# Fitting an antibody to a Pseudomonas DUF971 protein

How does an antibody grip a surface that mixes exposed backbone, oily side chains and charges? This site on a DUF971 domain-containing protein from Pseudomonas runs from a helix through a loop into a strand. Covering it displaces water, so buried polar groups need new partners.

Target sequence: MLASTSCTPLKVLTPRLADRLRVFNQCARTLQQMGVRLLRIEPMENSLTIEPAAGFKIVGTQPVTGYQRHPSAGSTRYVVQFQGVTLEWREPISATRPEDWAHSTVH

Starting antibody Fv: VH: QITLKESGPTLVKPTQTLTLTCTVSGFSLEETGVHWIRQPPGKALEWLGVIWGSGSTAYNAAFMSRLTITKDNSKNQVVLTMNNMDPVDTATYYCARANPRNFALDYWGQGTLVTVSS VL: DIQMTQSPSSLSASVGDRVTITCKASQDIKNLLAWYQQKPGKAPKLLIYDASSLETGVPDRFSGSGYGTDFTFTISSLQPEDIATYFCQQSFNRPWTFGQGTKLEIK

Predicted starting complex, target first:
Amino acid sequence: MLASTSCTPLKVLTPRLADRLRVFNQCARTLQQMGVRLLRIEPMENSLTIEPAAGFKIVGTQPVTGYQRHPSAGSTRYVVQFQGVTLEWREPISATRPEDWAHSTVH
Amino acid sequence: QITLKESGPTLVKPTQTLTLTCTVSGFSLEETGVHWIRQPPGKALEWLGVIWGSGSTAYNAAFMSRLTITKDNSKNQVVLTMNNMDPVDTATYYCARANPRNFALDYWGQGTLVTVSS
Amino acid sequence: DIQMTQSPSSLSASVGDRVTITCKASQDIKNLLAWYQQKPGKAPKLLIYDASSLETGVPDRFSGSGYGTDFTFTISSLQPEDIATYFCQQSFNRPWTFGQGTKLEIK
């Protein structure tokens, strides 16, 4: 006779949710080991907010997909997929000279 | 000034291995991804793969079993290696830089035509 | 893989004409679409990124629009130097894929 389950299963941590959180936490750890500061940590939204300089460096150096730019009044929101997690950052429009930075010679 | 230039053999026999070198100038391979793209005569461009600043790679699954991309940051070189060449692999091969802020391929090499025949 | 289908395959027009080329993605690619010009024997040249943003140094007679799956590229007043093949390209997901091209000729 197999032993029955020992307690009321709390629905908080299903196998699917546990796998997603494992992926999320691994990505967050990787970013921290790279020296990336995590500004917002939203595990249930599968999302991490990072500083703009770190975001642009990741796009150039790391395998990412789904890179999007969303301009709005006063800032541009950037979104990318990295290691199964949504990374985003926001660059204030008035704080930069985008035409100079967008040119390849900046770096 | 940003430049990329492909070099290597222009004629390869079937079953041989192709090795092409992309020499870059004006940007850092440590910070920027370089892509390989080919264009068979009269046909659409085909994306082959990428090497990012970190050295991580990704390949088009159609070519993954016979394709390797490597680089040497100190020599400003990215190397494409493609095994077991076949006449259908005849194409112009390009390397191109991905703009780090918009992912677009903003600078391309001139391309090199590789013909695969006996 | 995301298929990119261009229409028409070829086009003949007079100097000064308005030219329109369309590109359809087989799935939603947001605004992650670029347009390239390729002259015979030359590498492609980036004209438009993010569906509608004009690359630096590109004349303003070139424009693009669209979001999701349906995209349009326009030359407002065709010039003799615009003889080329034009390609769309998506960068939403790997493999990056290109349209089959539209060959533009001048009558």

All structures and binding changes here are computed predictions, unconfirmed by measurement. H: and L: mark the antibody's heavy and light chains, each numbered sequentially, and unprefixed residues belong to the target. Each variant is made from, and compared with, the best design so far, called the parent.

## H:serine 56 to asparagine

Q: H:Ser56, in the second heavy-chain binding loop, rests against Pro63. What happens with asparagine?

A: The swap is predicted to be harmful, and the parent stays. No reliable pose emerges, so contacts cannot explain the result.

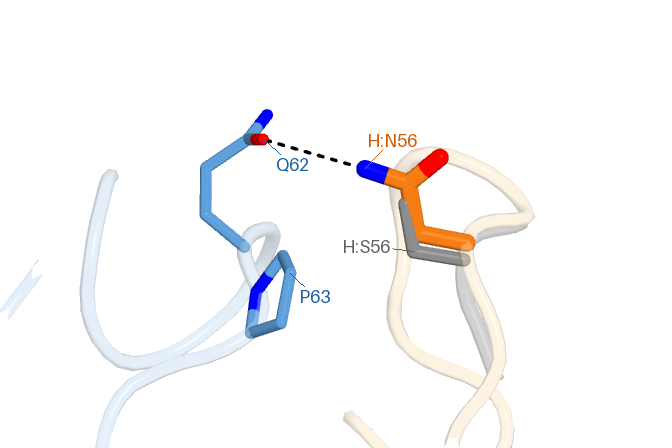
H:serine 56 to asparagine near Gln62 and Pro63, with the old side chain gray, the new one orange and target residues blue. Only one of the repeated predictions is pictured each time, with dashes for its possible hydrogen bonds; only those that persist from model to model count as bonds in the text.

## H:glycine 33 to alanine

Q: In the first heavy loop, H:Gly33 forms a backbone-to-backbone hydrogen bond with Gly60. What does adding alanine's methyl group do?

A: It is predicted to be helpful, and this variant becomes the parent. H:Ala33 only grazes Gly60 in this model, so contacts do not explain the gain. Alanine's more restricted backbone may steady the loop.

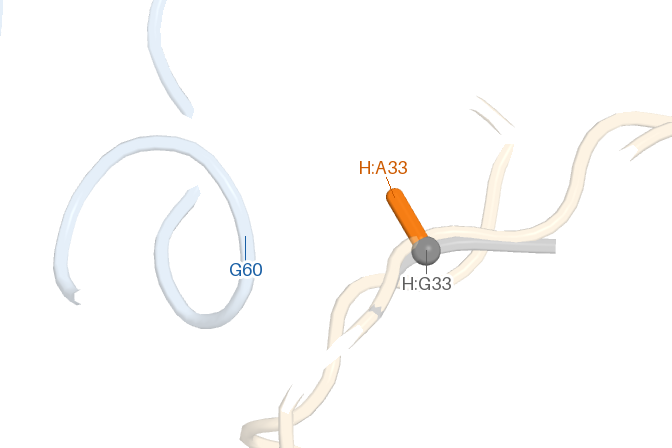
H:glycine 33 to alanine beside Gly60.

## H:asparagine 102 to leucine

Q: H:Asn102, in the third heavy loop, brushes Tyr67 and Arg69. How does nonpolar leucine fare?

A: Predicted to be helpful, this swap is carried forward. Leucine only skims Tyr67, but H:Pro100 now presses on Val59, while L:Leu32 leaves Gln68. The benefit may come from how the loop settles.

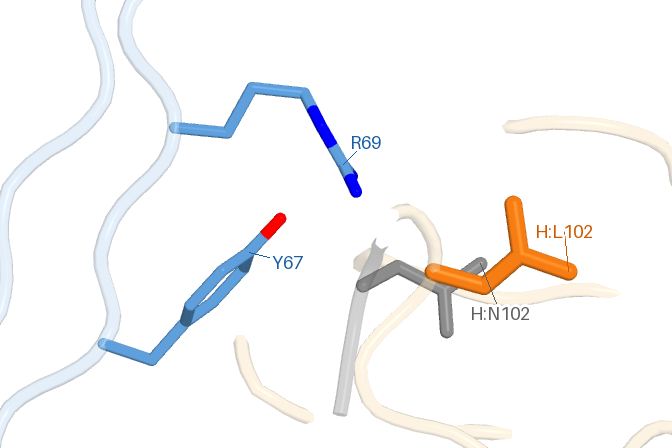
H:asparagine 102 to leucine near Tyr67 and Arg69.

## H:glutamate 30 to glutamine

Q: H:Glu30, in the first heavy loop, scarcely reaches Thr61. What follows when glutamine removes its charge?

A: The change is predicted to be harmless but brings no gain, so the parent stays. Glutamine makes the same faint contact, suggesting that this charge matters little.

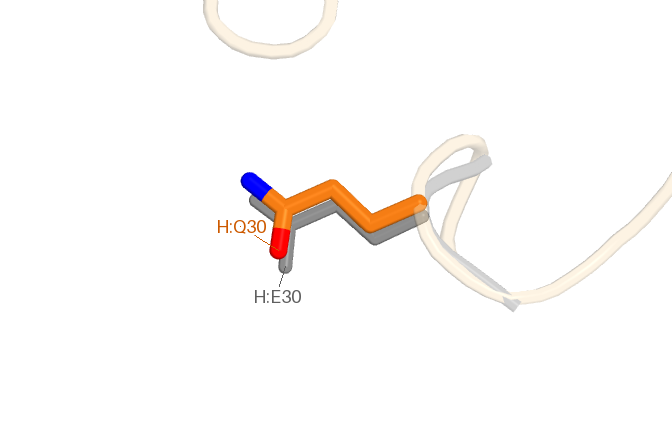
H:glutamate 30 to glutamine, with no target residue close enough to draw.

## H:threonine 32 to valine and H:leucine 102 to glutamate

Q: H:Thr32 lightly touches Gly60, as H:Leu102 does Tyr67. What if the first becomes valine and the second glutamate?

A: Together they are predicted to be neutral, and neither is kept. Both light contacts persist. The swaps could each be minor, or they could cancel.

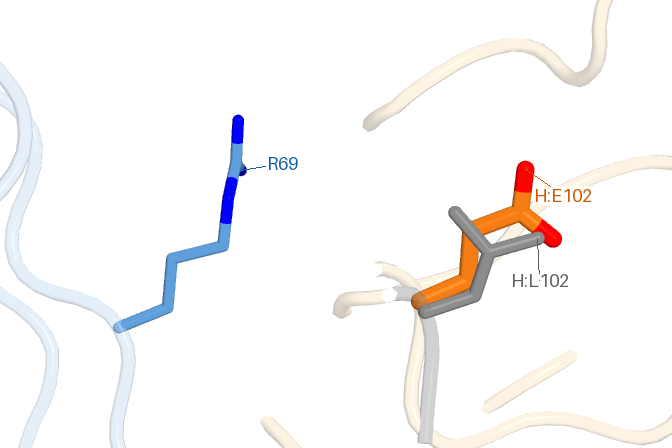
H:leucine 102 to glutamate near Arg69.

## H:threonine 32 to phenylalanine

Q: What if H:Thr32, at the fringe of Gly60, becomes a bulky phenylalanine?

A: The ring is predicted to be harmless, without displacing the parent. It hardly meets Gly60, although H:Pro100 gains contact there. The added bulk probably lies mostly outside the interface.

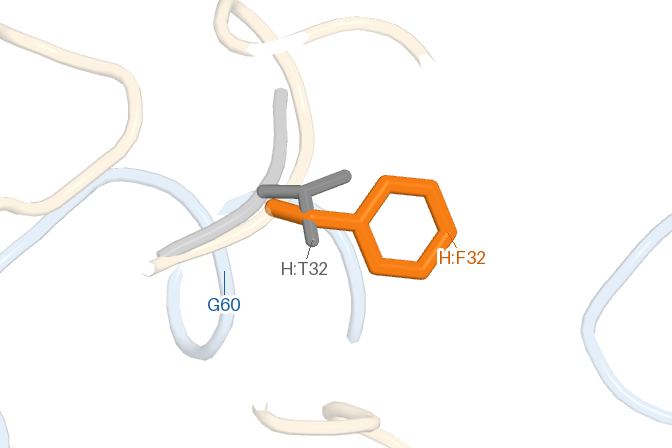
H:threonine 32 to phenylalanine near Gly60, with the old binder laid onto the new pose.

## H:proline 100 to glutamate

Q: H:Pro100, in the third heavy loop, leans on Val59. How does flexible, charged glutamate compare?

A: Predicted binding is about level, and proline stays. The pose shifts: glutamate lies against Val59 and Gly60, and H:Phe103 adds Gln68, Arg69 and Tyr78, but H:Arg101 loses its backbone hydrogen bond to Tyr67. Gains and losses may balance.

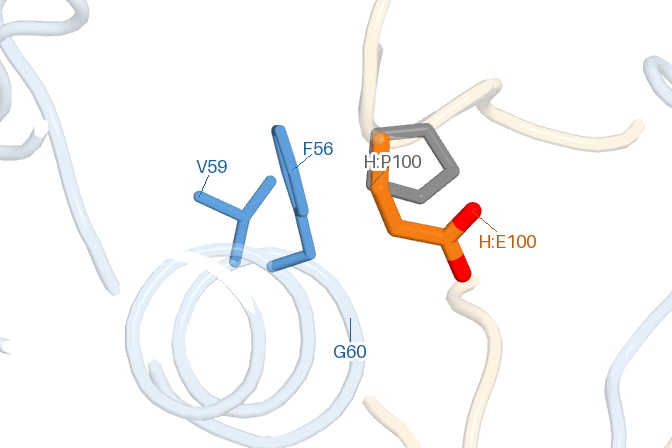
H:proline 100 to glutamate near Phe56, Val59 and Gly60, with the old binder overlaid on the new pose.

## H:tryptophan 52 to leucine

Q: In the second heavy loop, H:Trp52 covers Thr61, Gln62 and Pro63 and hydrogen-bonds to the Gln62 backbone. What does leucine do here?

A: Leucine is predicted to be harmful and is dropped. It touches the same residues, but its side chain cannot donate a hydrogen bond. H:Ser56 also loses Pro63, and L:Arg94 its bond to the Val64 backbone. Tryptophan's broad ring and NH group probably position this target loop for neighboring contacts.

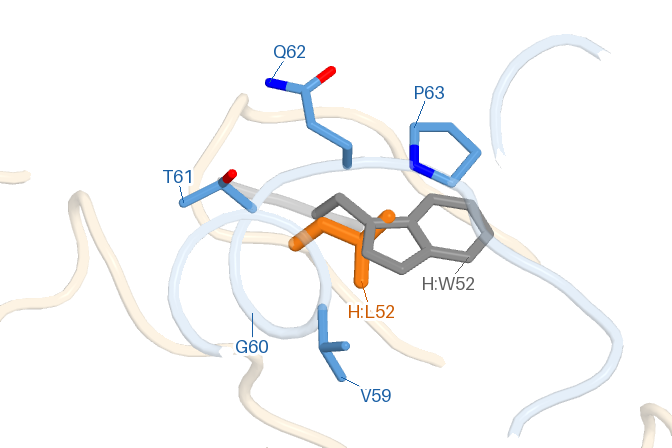
H:tryptophan 52 to leucine beside the stretch from Val59 to Pro63.

## H:glutamate 31 to leucine

Q: H:Glu31, in the first heavy loop, grazes Gly60 and Thr61. What comes of a hydrophobic leucine?

A: This swap is predicted to be harmless, leaving the parent in place. Leucine settles against Lys57, a contact perhaps too exposed to add much.

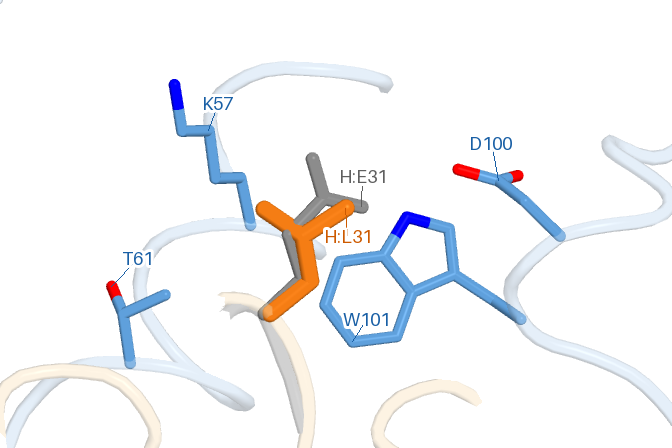
H:glutamate 31 to leucine near Lys57, Thr61, Asp100 and Trp101, with the old binder overlaid on the new pose.

## H:phenylalanine 103 to histidine

Q: H:Phe103, in the third heavy loop, sits against Val59 and Tyr67. How does histidine's smaller, more polar ring fare?

A: Histidine is predicted to be harmless, though it is not adopted. It keeps Tyr67 and loses Val59, while H:Pro100 gains Phe56. A flat ring beside Tyr67 may be enough.

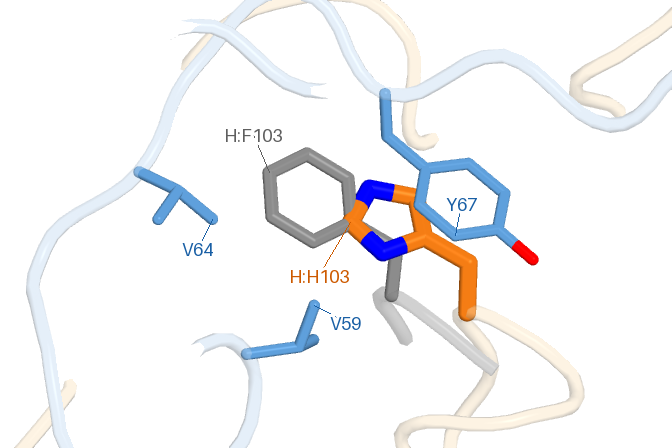
H:phenylalanine 103 to histidine near Val59, Val64 and Tyr67.

## H:phenylalanine 103 to leucine

Q: What if leucine takes the place of H:Phe103 against Val59 and Tyr67?

A: Phenylalanine stays, because leucine is predicted to be harmful. Like histidine, it keeps Tyr67 and loses Val59, so that loss alone cannot explain the outcome. Aromatic shape seems to count for more than oiliness.

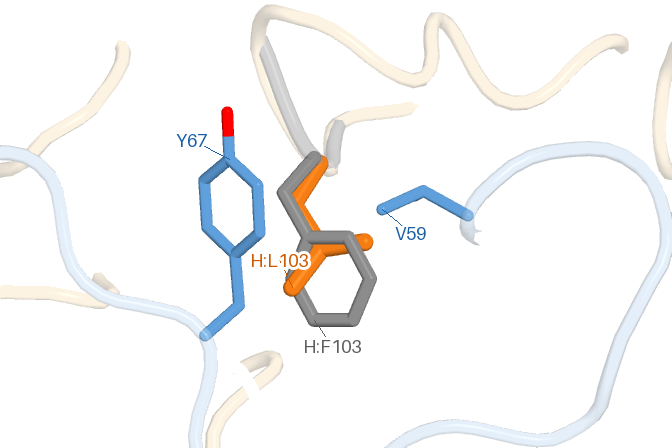
H:phenylalanine 103 to leucine near Val59 and Tyr67, with the old binder overlaid on the new pose.

## H:tryptophan 52 to isoleucine and H:phenylalanine 103 to valine

Q: H:Trp52 spans Thr61 to Pro63, and H:Phe103 meets Val59 and Tyr67. What happens with isoleucine and valine, respectively?

A: The pair is predicted to be very harmful and is discarded. In a shifted pose, isoleucine touches Gln62 and Pro63, and valine touches Tyr67 and Arg69. New contacts form elsewhere, but H:Ser56 leaves Pro63, and hydrogen bonds to Gly60, Gln62 and Tyr67 disappear. Losing both rings probably unseats the antibody, though their shares cannot be separated.

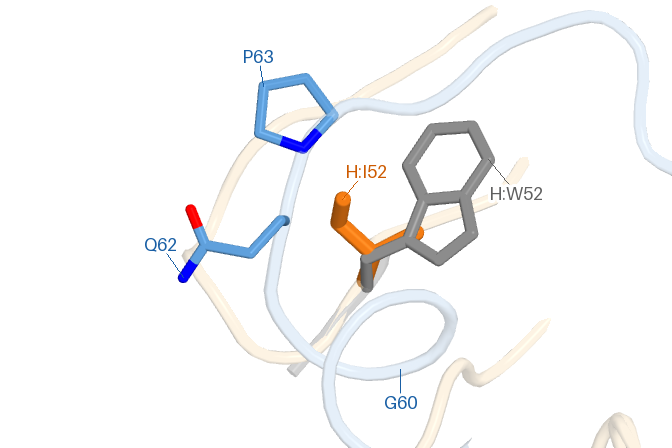
H:tryptophan 52 to isoleucine near Gly60, Gln62 and Pro63, with the old binder overlaid on the new pose.

## H:serine 56 to lysine and H:alanine 98 to leucine

Q: H:Ser56 contacts Pro63, while H:Ala98, in the third heavy loop, has no lasting target contact. What do lysine and leucine, respectively, bring?

A: The combination is predicted to be helpful and becomes the parent. Lysine keeps Pro63 and hydrogen-bonds to Gln62, while leucine just reaches Val59. H:Pro100 gains Phe56, and L:Lys30 gains Gln68. Lysine's reach may offer what asparagine's could not, but neither swap can be credited alone.

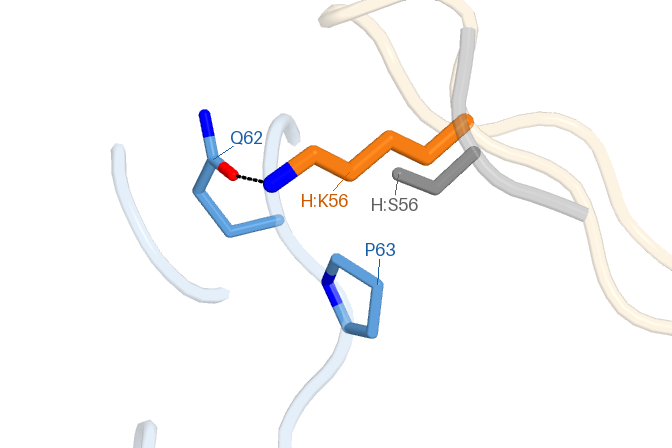
H:serine 56 to lysine beside Gln62 and Pro63.

## H:glycine 53 to glutamine

Q: H:Gly53, in the second heavy loop, shares a backbone hydrogen bond with Gly60. What does adding glutamine's side chain do?

A: It is predicted to be very harmful, so glycine stays. Glutamine lies against Thr61 and the pose shifts. Despite new contacts elsewhere, the bond to Gly60 goes, along with both from H:Ser54 to Thr61 and that from H:Lys56 to Gln62. Glycine probably permits a close backbone approach that glutamine blocks.

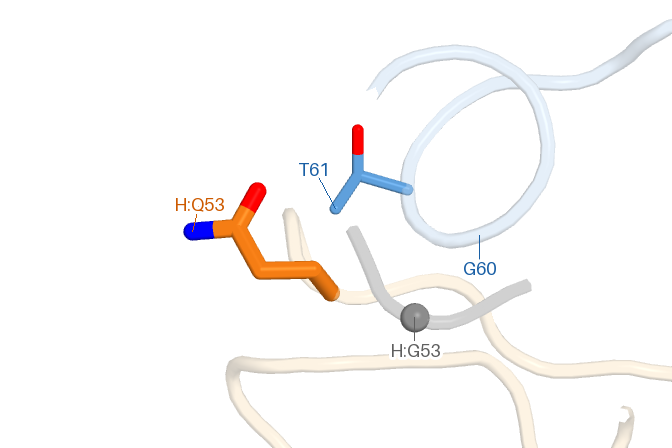
H:glycine 53 to glutamine beside Gly60 and Thr61.

## L:tyrosine 49 to glutamine

Q: The framework residue L:Tyr49 rests on Arg69. How does glutamine compare?

A: The exchange is predicted to be harmless, and the parent is retained. Glutamine hydrogen-bonds to Arg69, plausibly making up for the lost ring contact.

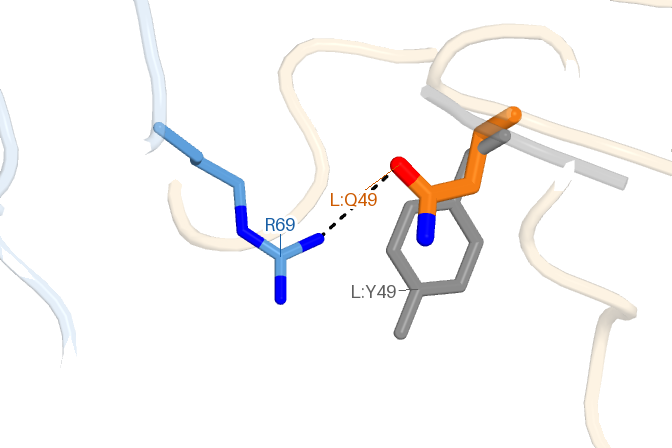
L:tyrosine 49 to glutamine beside Arg69.

## H:arginine 97 to glutamine

Q: H:Arg97, at the base of the third heavy loop, has no consistent target partner. What happens with uncharged glutamine?

A: Predicted to be neutral, the swap is not kept. Glutamine finds no steady partner either, which may explain the indifference.

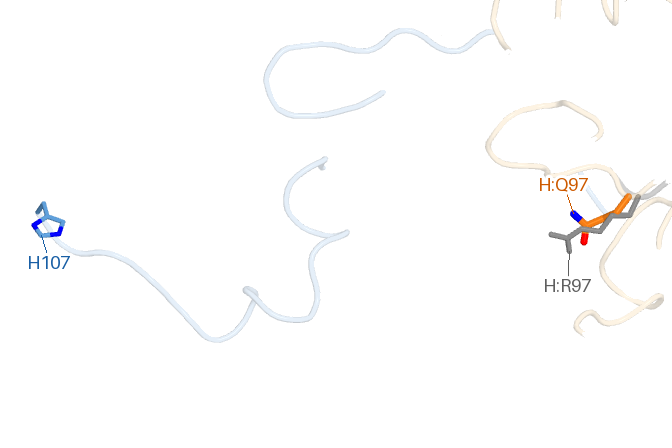
H:arginine 97 to glutamine, shown with His107.

## What this target wants

The overall best design carries H:Ala33, H:Lys56, H:Leu98 and H:Leu102, and is predicted to bind far better than the start.

Final sequence: VH: QITLKESGPTLVKPTQTLTLTCTVSGFSLEETAVHWIRQPPGKALEWLGVIWGSGKTAYNAAFMSRLTITKDNSKNQVVLTMNNMDPVDTATYYCARLNPRLFALDYWGQGTLVTVSS VL: DIQMTQSPSSLSASVGDRVTITCKASQDIKNLLAWYQQKPGKAPKLLIYDASSLETGVPDRFSGSGYGTDFTFTISSLQPEDIATYFCQQSFNRPWTFGQGTKLEIK

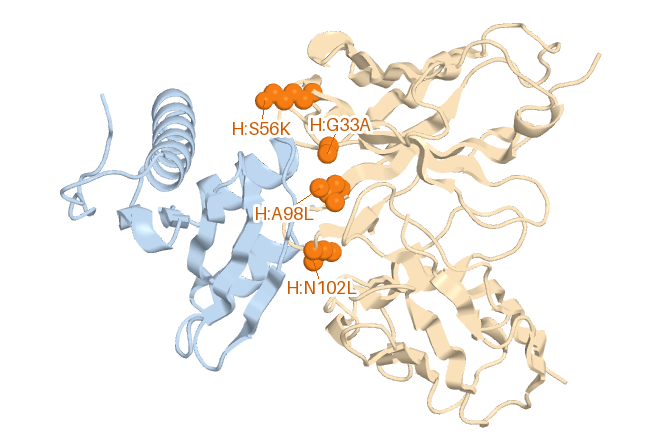
The whole final complex, with the target pale blue, the binder pale orange and side chains that differ from the start as orange spheres.

The predictions favor close backbone pairing with Gly60 and Thr61, supplied in the final model by H:Ala33, H:Gly53 and H:Ser54. Around it, they favor tryptophan at H:52, a flat aromatic ring at H:103, leucine over asparagine at H:102, and H:Lys56 together with H:Leu98. Salt bridges from H:Arg101 to Glu91 and from L:Asp50 to Arg69 appear in both the starting and final models, though no swap tests them.

The swaps tried at H:30 to H:32, H:97, H:100 and L:49 make little predicted difference. The models argue against asparagine at H:56, a long side chain such as glutamine at H:53, and branched aliphatic replacements for the rings at H:52 and H:103.